The target, an Actinomycetota deazaflavin-dependent oxidoreductase of the nitroreductase family, had this sequence: MGDHSEQFRAYLAGHRRNPLTTTLTGARVLNAFQVPWFRIAPPRGFGVLTTVGRKTGKTRRTCVRVIRNGEKVFLVSLTGSGAAWFLNVKANPRVRLRMRGGGFDGLAREITDPAMIEEGRRIYSTTVNPFDHLEYRMHRTGTPTDEKIRAMHEKWYTDGTPVVIELSAGR

The starting design, a 69-residue minibinder with three helices, had this one: GEELSEEEAEDLARRLEEMAEVAREVKRSGLGDPADAMAFYTRLLAAGDTPRAALELVKEILRDYRRQR

The predicted pose of the binder on its target:
Amino acid sequence: MGDHSEQFRAYLAGHRRNPLTTTLTGARVLNAFQVPWFRIAPPRGFGVLTTVGRKTGKTRRTCVRVIRNGEKVFLVSLTGSGAAWFLNVKANPRVRLRMRGGGFDGLAREITDPAMIEEGRRIYSTTVNPFDHLEYRMHRTGTPTDEKIRAMHEKWYTDGTPVVIELSAGR
Amino acid sequence: GEELSEEEAEDLARRLEEMAEVAREVKRSGLGDPADAMAFYTRLLAAGDTPRAALELVKEILRDYRRQR
């Protein structure tokens, strides 16, 4: 009979890089869960962003961390122009966002003005939701704490490319 | 949207039942929001965890979050 906490920590040390435990059929089934489920019941602080593919014209969906303050939603492209969704936003700012609270249309843009950069930095970096603890474990080793999570998001915001979505009246 | 074989459809149904049980267990225990718990479970399964490990991890994560409030 093992200690569940010890088994849990050993699992985290072995981490999420285990593609060999997933068969092709298994991978297809698991991937079929996450995006549809997040569209139905997104966790707090995460959502599904729908953009229009700039080359194909077809919609693309991506799970992203999103932090809402009023009618603005803050998120970050960790790789800037390395992310397809960010390039899609640059070509077509009309997006749809499914997050806790509903589905929303909005206009997405890169944040360039200093006042909005600071507002987004505060909102994006200081908010901690339960799912942030899970995501911390997927990116780092060691036990997550609010302090570590805030520091990680501060670095993502500072090193990445911040984006704001201005939400329209909901449908 | 991909087509699912009968085996894949049965496996999906099993996963949905497990998600419902996860939500009920989290609600019974008062650990947190059942909707968050189901999202955690699906995320962990997508990362390759077994159902048993995923359930225990969901509970541990929710406990850790609450301790820091």
């Amino acid at each position: 009979m093992g200690d569940h906490s010890e088994q849990f920590r050993a699992y985290l040390a072995g981490h999420r890089r285990n593609p060999l435990t997933t068969t092709l059929t298994g991978a297809r089934v698991l991937n079929a869960f996450q995006v549809p489920w997040f569209r139905i019941a997104p966790p707090r602080g995460f959502g599904v962003l729908t953009t229009v593919g700039r080359k194909t014209g077809k919609t693309r969906r991506t799970c992203v961390r999103v932090i809402r303050n009023g009618e603005k939603v803050f998120l970050v492209s960790l790789t800037g122009s390395g992310a397809a969704w960010f390039l899609n936003v640059k070509a077509n700012p009309r997006v749809r966002l499914r997050m806790r609270g509903g589905g929303f249309d909005g206009l997405a843009r890169e944040i360039t003005d200093p006042a909005m950069i600071e507002e987004g930095r505060r909102i994006y970096s200081t908010t901690v939701n339960p799912f942030d603890h899970l995501e911390y474990r997927m990116h780092r080793t060691g036990t997550p704490t609010d302090e570590k999570i805030r520091a990680m998001h501060e670095k993502w915001y500072t090193d990445g490319t911040p984006v704001v979505i201005e939400l329209s009246a909901g449908r | 949207g991909e087509e699912l074989s009968e085996e894949e459809a049965e496996d999906l149904a099993r996963r949905l039942e497990e998600m419902a049980e996860v939500a009920r267990e989290v609600k019974r225990s008062g650990l947190g929001d059942p909707a968050d718990a189901m999202a955690f479970y699906t995320r962990l399964l997508a990362a390759g965890d077994t159902p048993r490990a995923a359930l225990e991890l969901v509970k541990e994560i929710l406990r850790d979050y609450r301790r820091q409030r």

In the starting model, binder helices 1 and 2 covered the target's aromatic Phe33 and Trp37, and helix 2 extended over a hydrophobic patch formed by target Pro130, Phe131 and Leu134. Helix 3 ran from target Tyr11 past Arg137 to the stretch from Pro144 to Asp146. All structures and binding effects described here were predicted by computation, and none was measured.

The first design changed binder leucine 12 to arginine and tyrosine 65 to valine, and it ranked worse than the start. Leu12 had rested on target Phe33, and Tyr65 on target Asn129, Pro130 and His133. The variant could not be placed reliably on the target. Either a charge in a nonpolar contact or the loss of a broad ring might have been responsible.

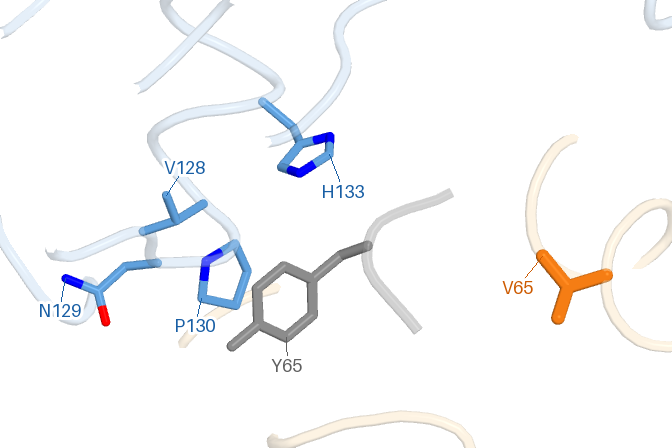
Tyrosine 65 to valine is overlaid on the earlier pose near target Val128, Asn129, Pro130 and His133, with the old side chain gray, the new one orange and target residues blue. Throughout, dashed lines are the polar contacts of just the one model drawn; the discussion ignores those that don't recur across predictions.

Changing arginine 43 to leucine together with glutamine 68 to arginine decreased predicted affinity relative to the start. Binder Arg43 had lain against target Phe131, Leu134 and Met138 and formed a salt bridge with Glu135. Binder Gln68 had hydrogen-bonded to the backbone of target Pro144 and Asp146. Both mutations put polar interactions at risk, but no dependable model showed what replaced them.

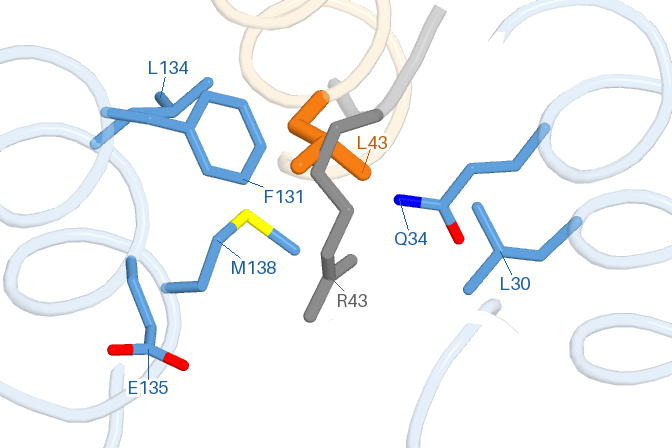
Arginine 43 to leucine is shown with target Phe131, Leu134, Glu135 and Met138.

On its own, glutamine 68 to arginine also ranked worse than the start. The binding geometry was uncertain, but arginine is longer than glutamine and its side chain cannot accept hydrogen bonds, so it probably could not reproduce the amide's fit to the target backbone.

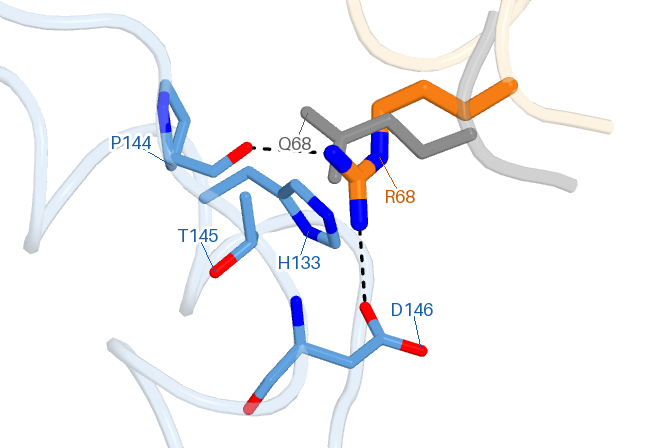
Glutamine 68 to arginine appears beside target His133, Pro144, Thr145 and Asp146.

Predicted affinity increased when aspartate 49, in a binder loop, was mutated to leucine. Asp49 had touched and hydrogen-bonded to target Tyr11, whereas Leu49 kept no consistent partner. Elsewhere, binder Leu16 now met target Phe33, and binder Leu45 met target Leu30. Removing a carboxylate, which is costly to take out of water, may have let the nonpolar surfaces settle together. This design became the current lead.

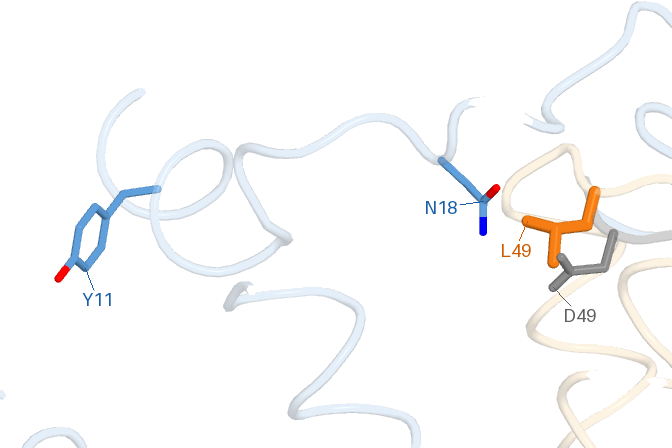
Aspartate 49 to leucine is drawn near target Tyr11 and Asn18.

With Leu49 carried forward, leucine 62 to asparagine ranked worse. This helix 3 residue had only grazed target Pro130, and the asparagine made no lasting contact. Nearby interactions shifted: despite some new packing, binder Asp36 lost its salt bridge to target Arg44, and binder Phe40 lost contact with target Pro130. Leu62 may have supported the binder's own fold, a role poorly suited to a polar residue with little tendency to form helices.

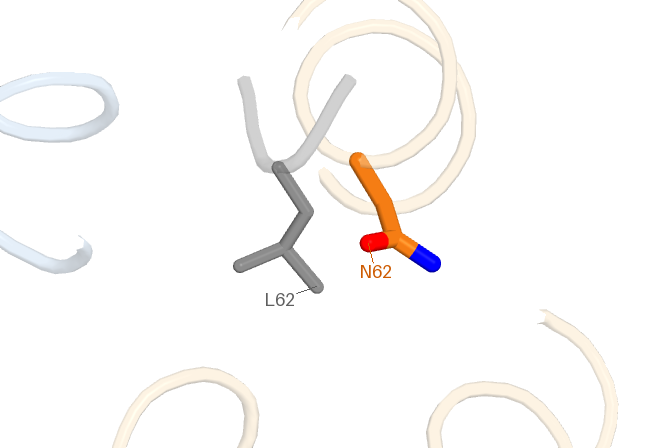
Leucine 62 to asparagine is shown with the old binder overlaid on the new pose and no target residue near enough to draw.

Glutamine 68 to arginine was then made in the Leu49 lead, where predicted affinity decreased sharply. Gln68 had been bonded to the backbone of target Pro144 and Asp146 while nestling against Thr145 and Asp146. The arginine variant again had no trustworthy placement, consistent with a need for those hydrogen bonds.

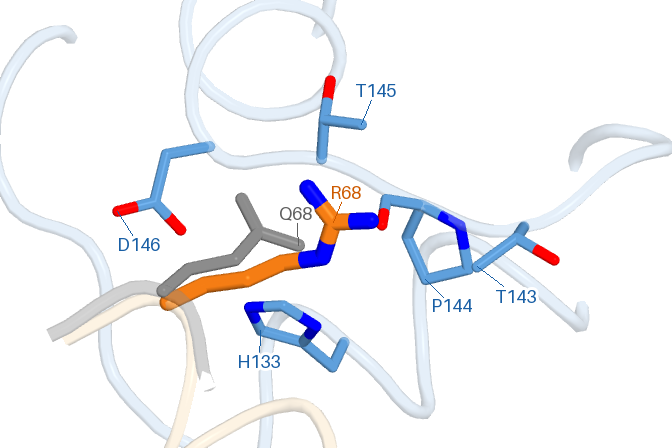
Glutamine 68 to arginine is superimposed on the earlier pose beside target His133 and Thr143 through Asp146.

A design changing isoleucine 61 to glutamate ranked far worse than the current lead. From helix 3, Ile61 had pressed against target His133, Leu134 and Arg137. Although a nearby arginine might seem to invite an acid, no convincing complex emerged. The position probably needed a nonpolar side chain to cover Leu134.

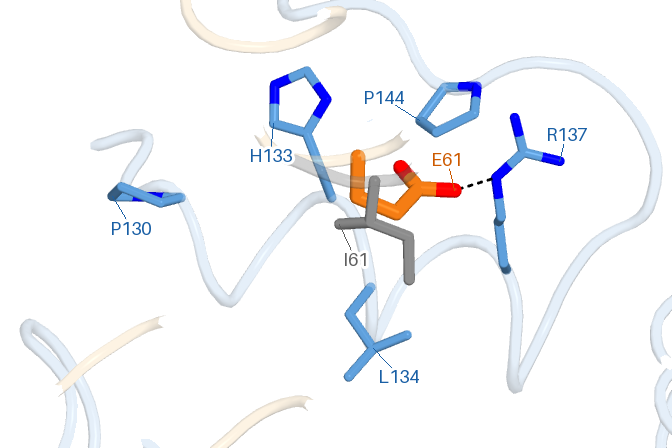
Isoleucine 61 to glutamate is seen among target Pro130, His133, Leu134, Arg137 and Pro144.

Leucine 12 to tyrosine, paired with isoleucine 61 to asparagine, decreased predicted affinity. Binder Tyr12 kept leucine's contact with target Phe33 but not that with Val29. Binder Asn61 still touched target Leu134 and hydrogen-bonded to its backbone and to Arg137, but gave up packing against His133 and Arg137. Binder Leu45 also left target Leu30, and binder Gln68 lost its bond to target Pro144. The new hydrogen bonds apparently did not repay these losses, though the effects of the two mutations could not be separated.

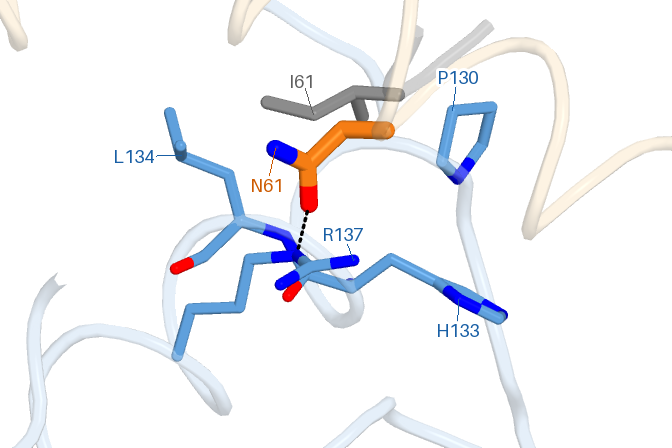
Isoleucine 61 to asparagine is shown facing target Pro130, His133, Leu134 and Arg137.

Shortening glutamine 68 to asparagine brought a large decrease in predicted affinity. Asparagine offers the same amide with one methylene less, yet the variant's position on the target was unresolved. The bonds to the backbone of target Pro144 and Asp146 therefore seemed to depend on reach as well as chemistry.

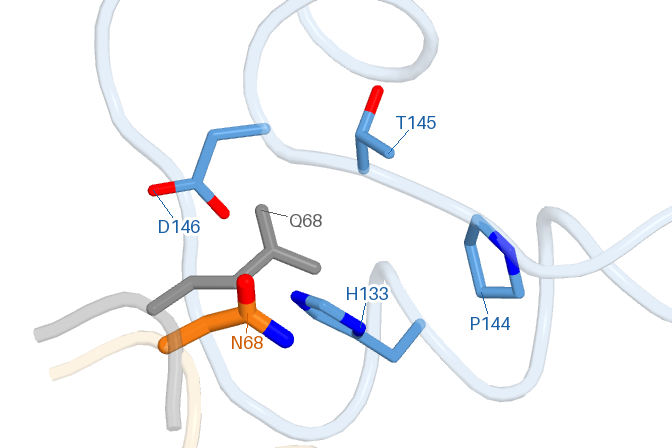
Glutamine 68 to asparagine is laid over the earlier pose near target His133, Pro144, Thr145 and Asp146.

Mutating phenylalanine 40 to isoleucine, in helix 2, gave a design that ranked far better. Both side chains contacted target Pro130, Phe131 and Leu134, so their partners alone did not explain the gain. However, binder Asp36 now reached target Pro130, and binder Ala39 reached target Phe131, suggesting that the smaller, branched residue let the helix sit more snugly. The current lead now carried Ile40 and Leu49.

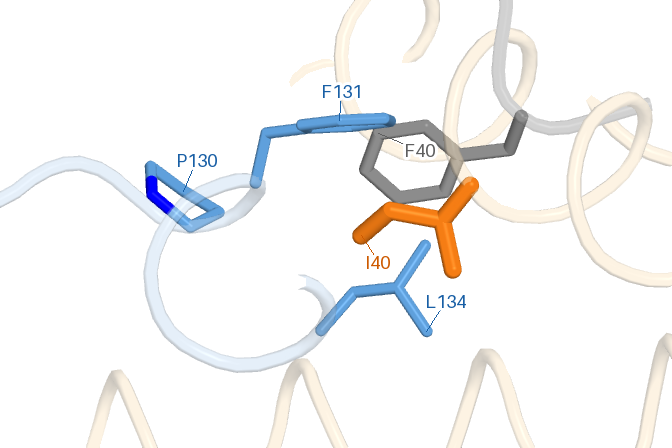
Phenylalanine 40 to isoleucine is drawn against target Pro130, Phe131 and Leu134.

Against this lead, alanine 39 to isoleucine combined with isoleucine 61 to glutamine ranked far worse. The methyl group of binder Ala39 had fitted among target Phe38, Pro43 and Phe131, while binder Ile61 had covered target Leu134 and Arg137. Crowding at the first position and polarity at the second were both plausible causes, but no reliable structure was available to examine.

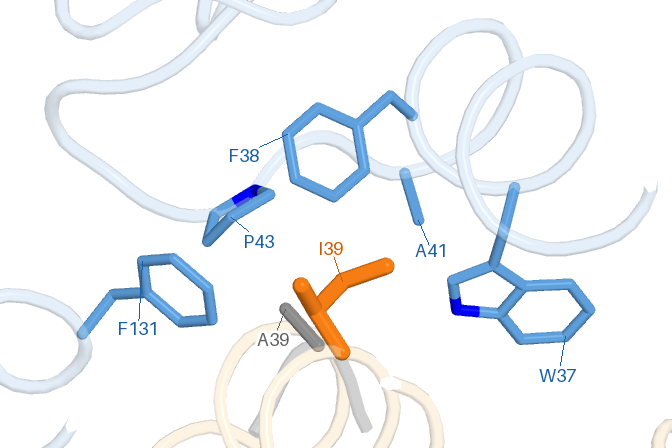
Alanine 39 to isoleucine appears among target Trp37, Phe38, Ala41, Pro43 and Phe131.

Aspartate 33 to tyrosine, in a binder loop, left predicted affinity essentially unchanged. A salt bridge with target Arg100 gave way to packing against target Arg44 and Pro130, and binder Tyr65 gained a hydrogen bond to the backbone of target Val128. The exchange seemed roughly even, and the lead kept Asp33.

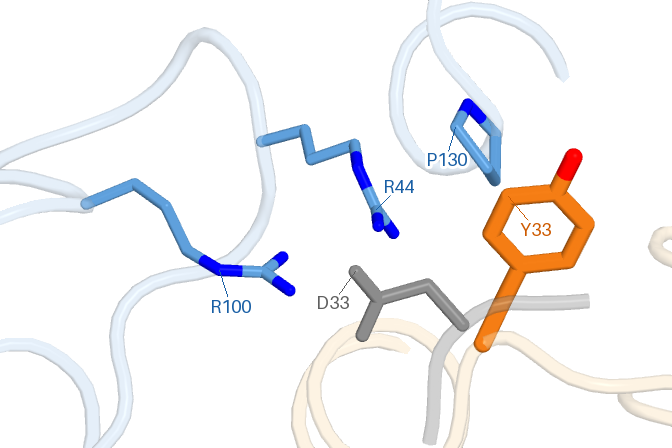
Aspartate 33 to tyrosine is shown with target Arg44, Arg100 and Pro130.

The next design changed arginine 15 to valine and leucine 57 to glutamate, and predicted affinity increased. In helix 1, Arg15 had leaned on target Phe33, whereas Val15 only brushed target Leu30. In helix 3, Leu57 had touched target Tyr11, and Glu57 now hydrogen-bonded to that tyrosine and formed a salt bridge with target Arg137. New packing also appeared, including binder Asp11 on target Thr25 and binder Thr42 on target Leu30. A carboxylate suits a hydroxyl and a positive charge, which offered a reasonable explanation, but neither mutation was tested alone. Both joined the current lead.

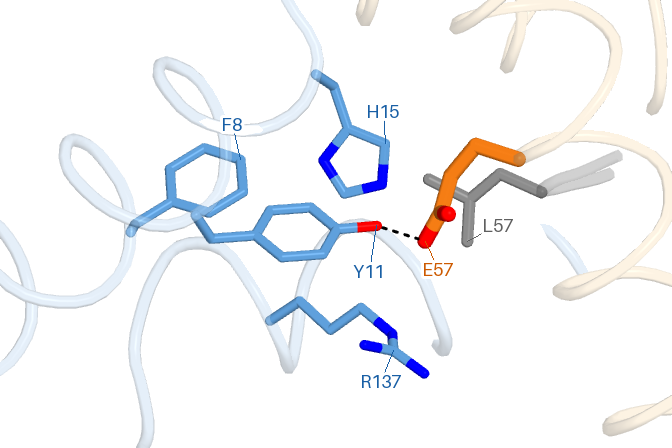
Leucine 57 to glutamate is seen beside target Phe8, Tyr11, His15 and Arg137.

Adding glycine 48 to aspartate and glutamine 68 to arginine made the design rank far worse. Binder loop position 48 made only glancing contact with target Arg16, before and after. Binder Arg68 merely skimmed target Thr145, and the backbone hydrogen bonds were gone. That loss agreed with the earlier results at position 68, although replacing a flexible glycine could also have contributed.

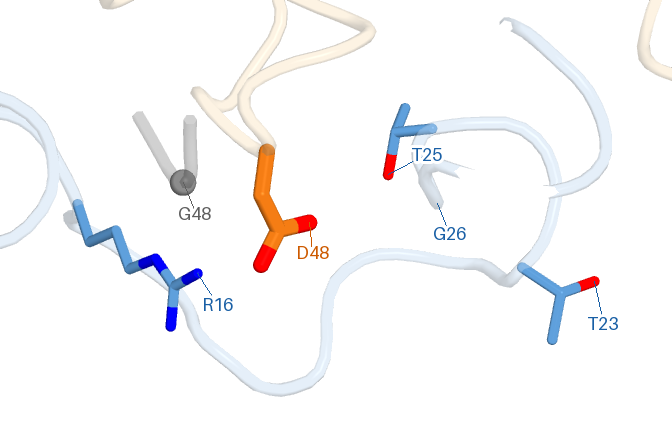
Glycine 48 to aspartate is drawn near target Arg16, Thr23, Thr25 and Gly26.

At the binder's C-terminus, arginine 69 to tyrosine greatly decreased predicted affinity. Arg69 had formed a salt bridge with target Asp146. Tyr69 hydrogen-bonded to the same aspartate and lay against it and target Val128, but these neutral contacts apparently could not replace the charge pairing.

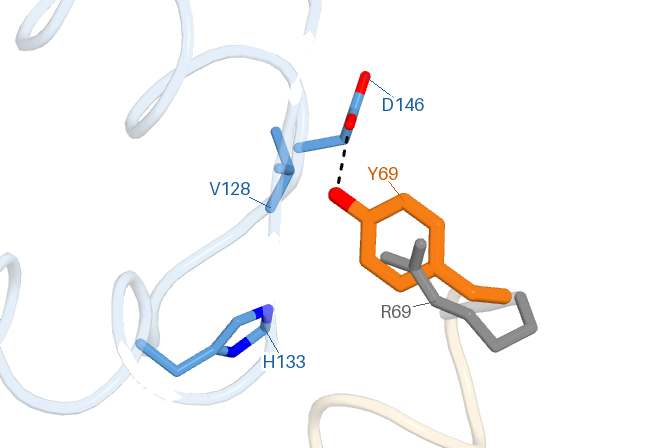
Arginine 69 to tyrosine appears with target Val128, His133 and Asp146.

Alanine 53 to serine, in helix 3, ranked about level with the current lead. Ala53 had scarcely reached target His15, and Ser53 had no persistent partner. Helix 1 gained packing on target Thr25 and Phe33, while binder Leu49 lost contact with target Leu12. A small change at this peripheral position seemed tolerable, but it was not carried forward.

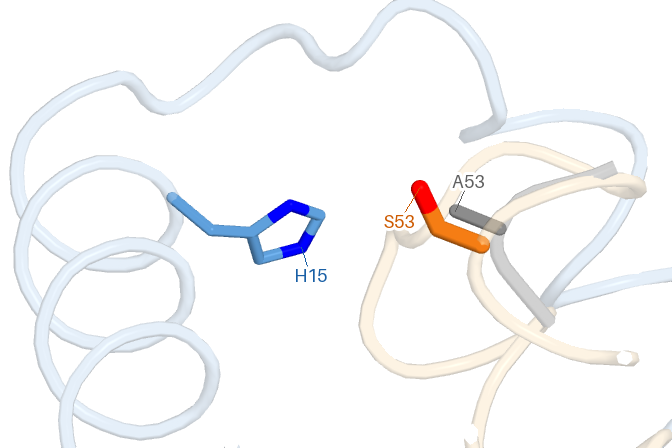
Alanine 53 to serine is shown next to target His15.

The best design overall combined arginine 15 to valine, phenylalanine 40 to isoleucine, aspartate 49 to leucine and leucine 57 to glutamate. It ranked far better than the start, and its interface was modelled with confidence. Its sequence was: GEELSEEEAEDLARVLEEMAEVAREVKRSGLGDPADAMAIYTRLLAAGLTPRAALEEVKEILRDYRRQR

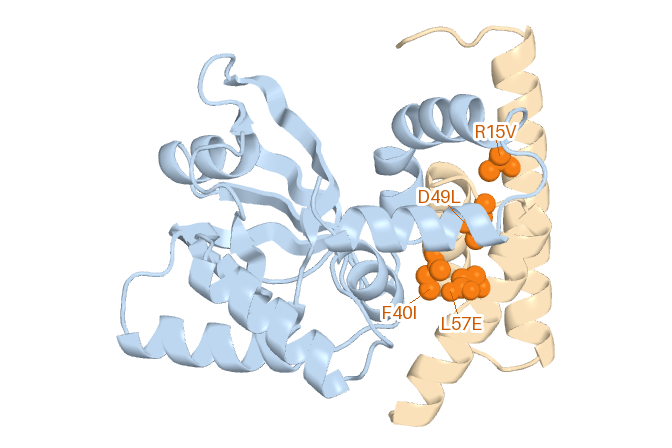
The whole final complex is shown with the target pale blue, the binder pale orange and the side chains that differ from the start as orange spheres.

Taken together, the predictions favored a closely fitted nonpolar center. Binder position 40 did much better with isoleucine than phenylalanine against target Pro130, Phe131 and Leu134, and position 61 favored isoleucine over glutamate beside target Leu134. Loop position 49 favored leucine over aspartate. The best design also kept a small Ala39, along with Leu12, Arg43 and Tyr65, though these binder residues were changed only alongside other mutations.

Around that center, the predictions favored precisely placed polar groups: binder Gln68 for the backbone of target Pro144 and Asp146, binder Arg69 for the charge of target Asp146, and, in combination with Val15, binder Glu57 for target Tyr11 and Arg137. They argued against polar replacements at binder positions 61 and 62, against arginine or asparagine at 68, and against trading the terminal salt bridge for aromatic packing.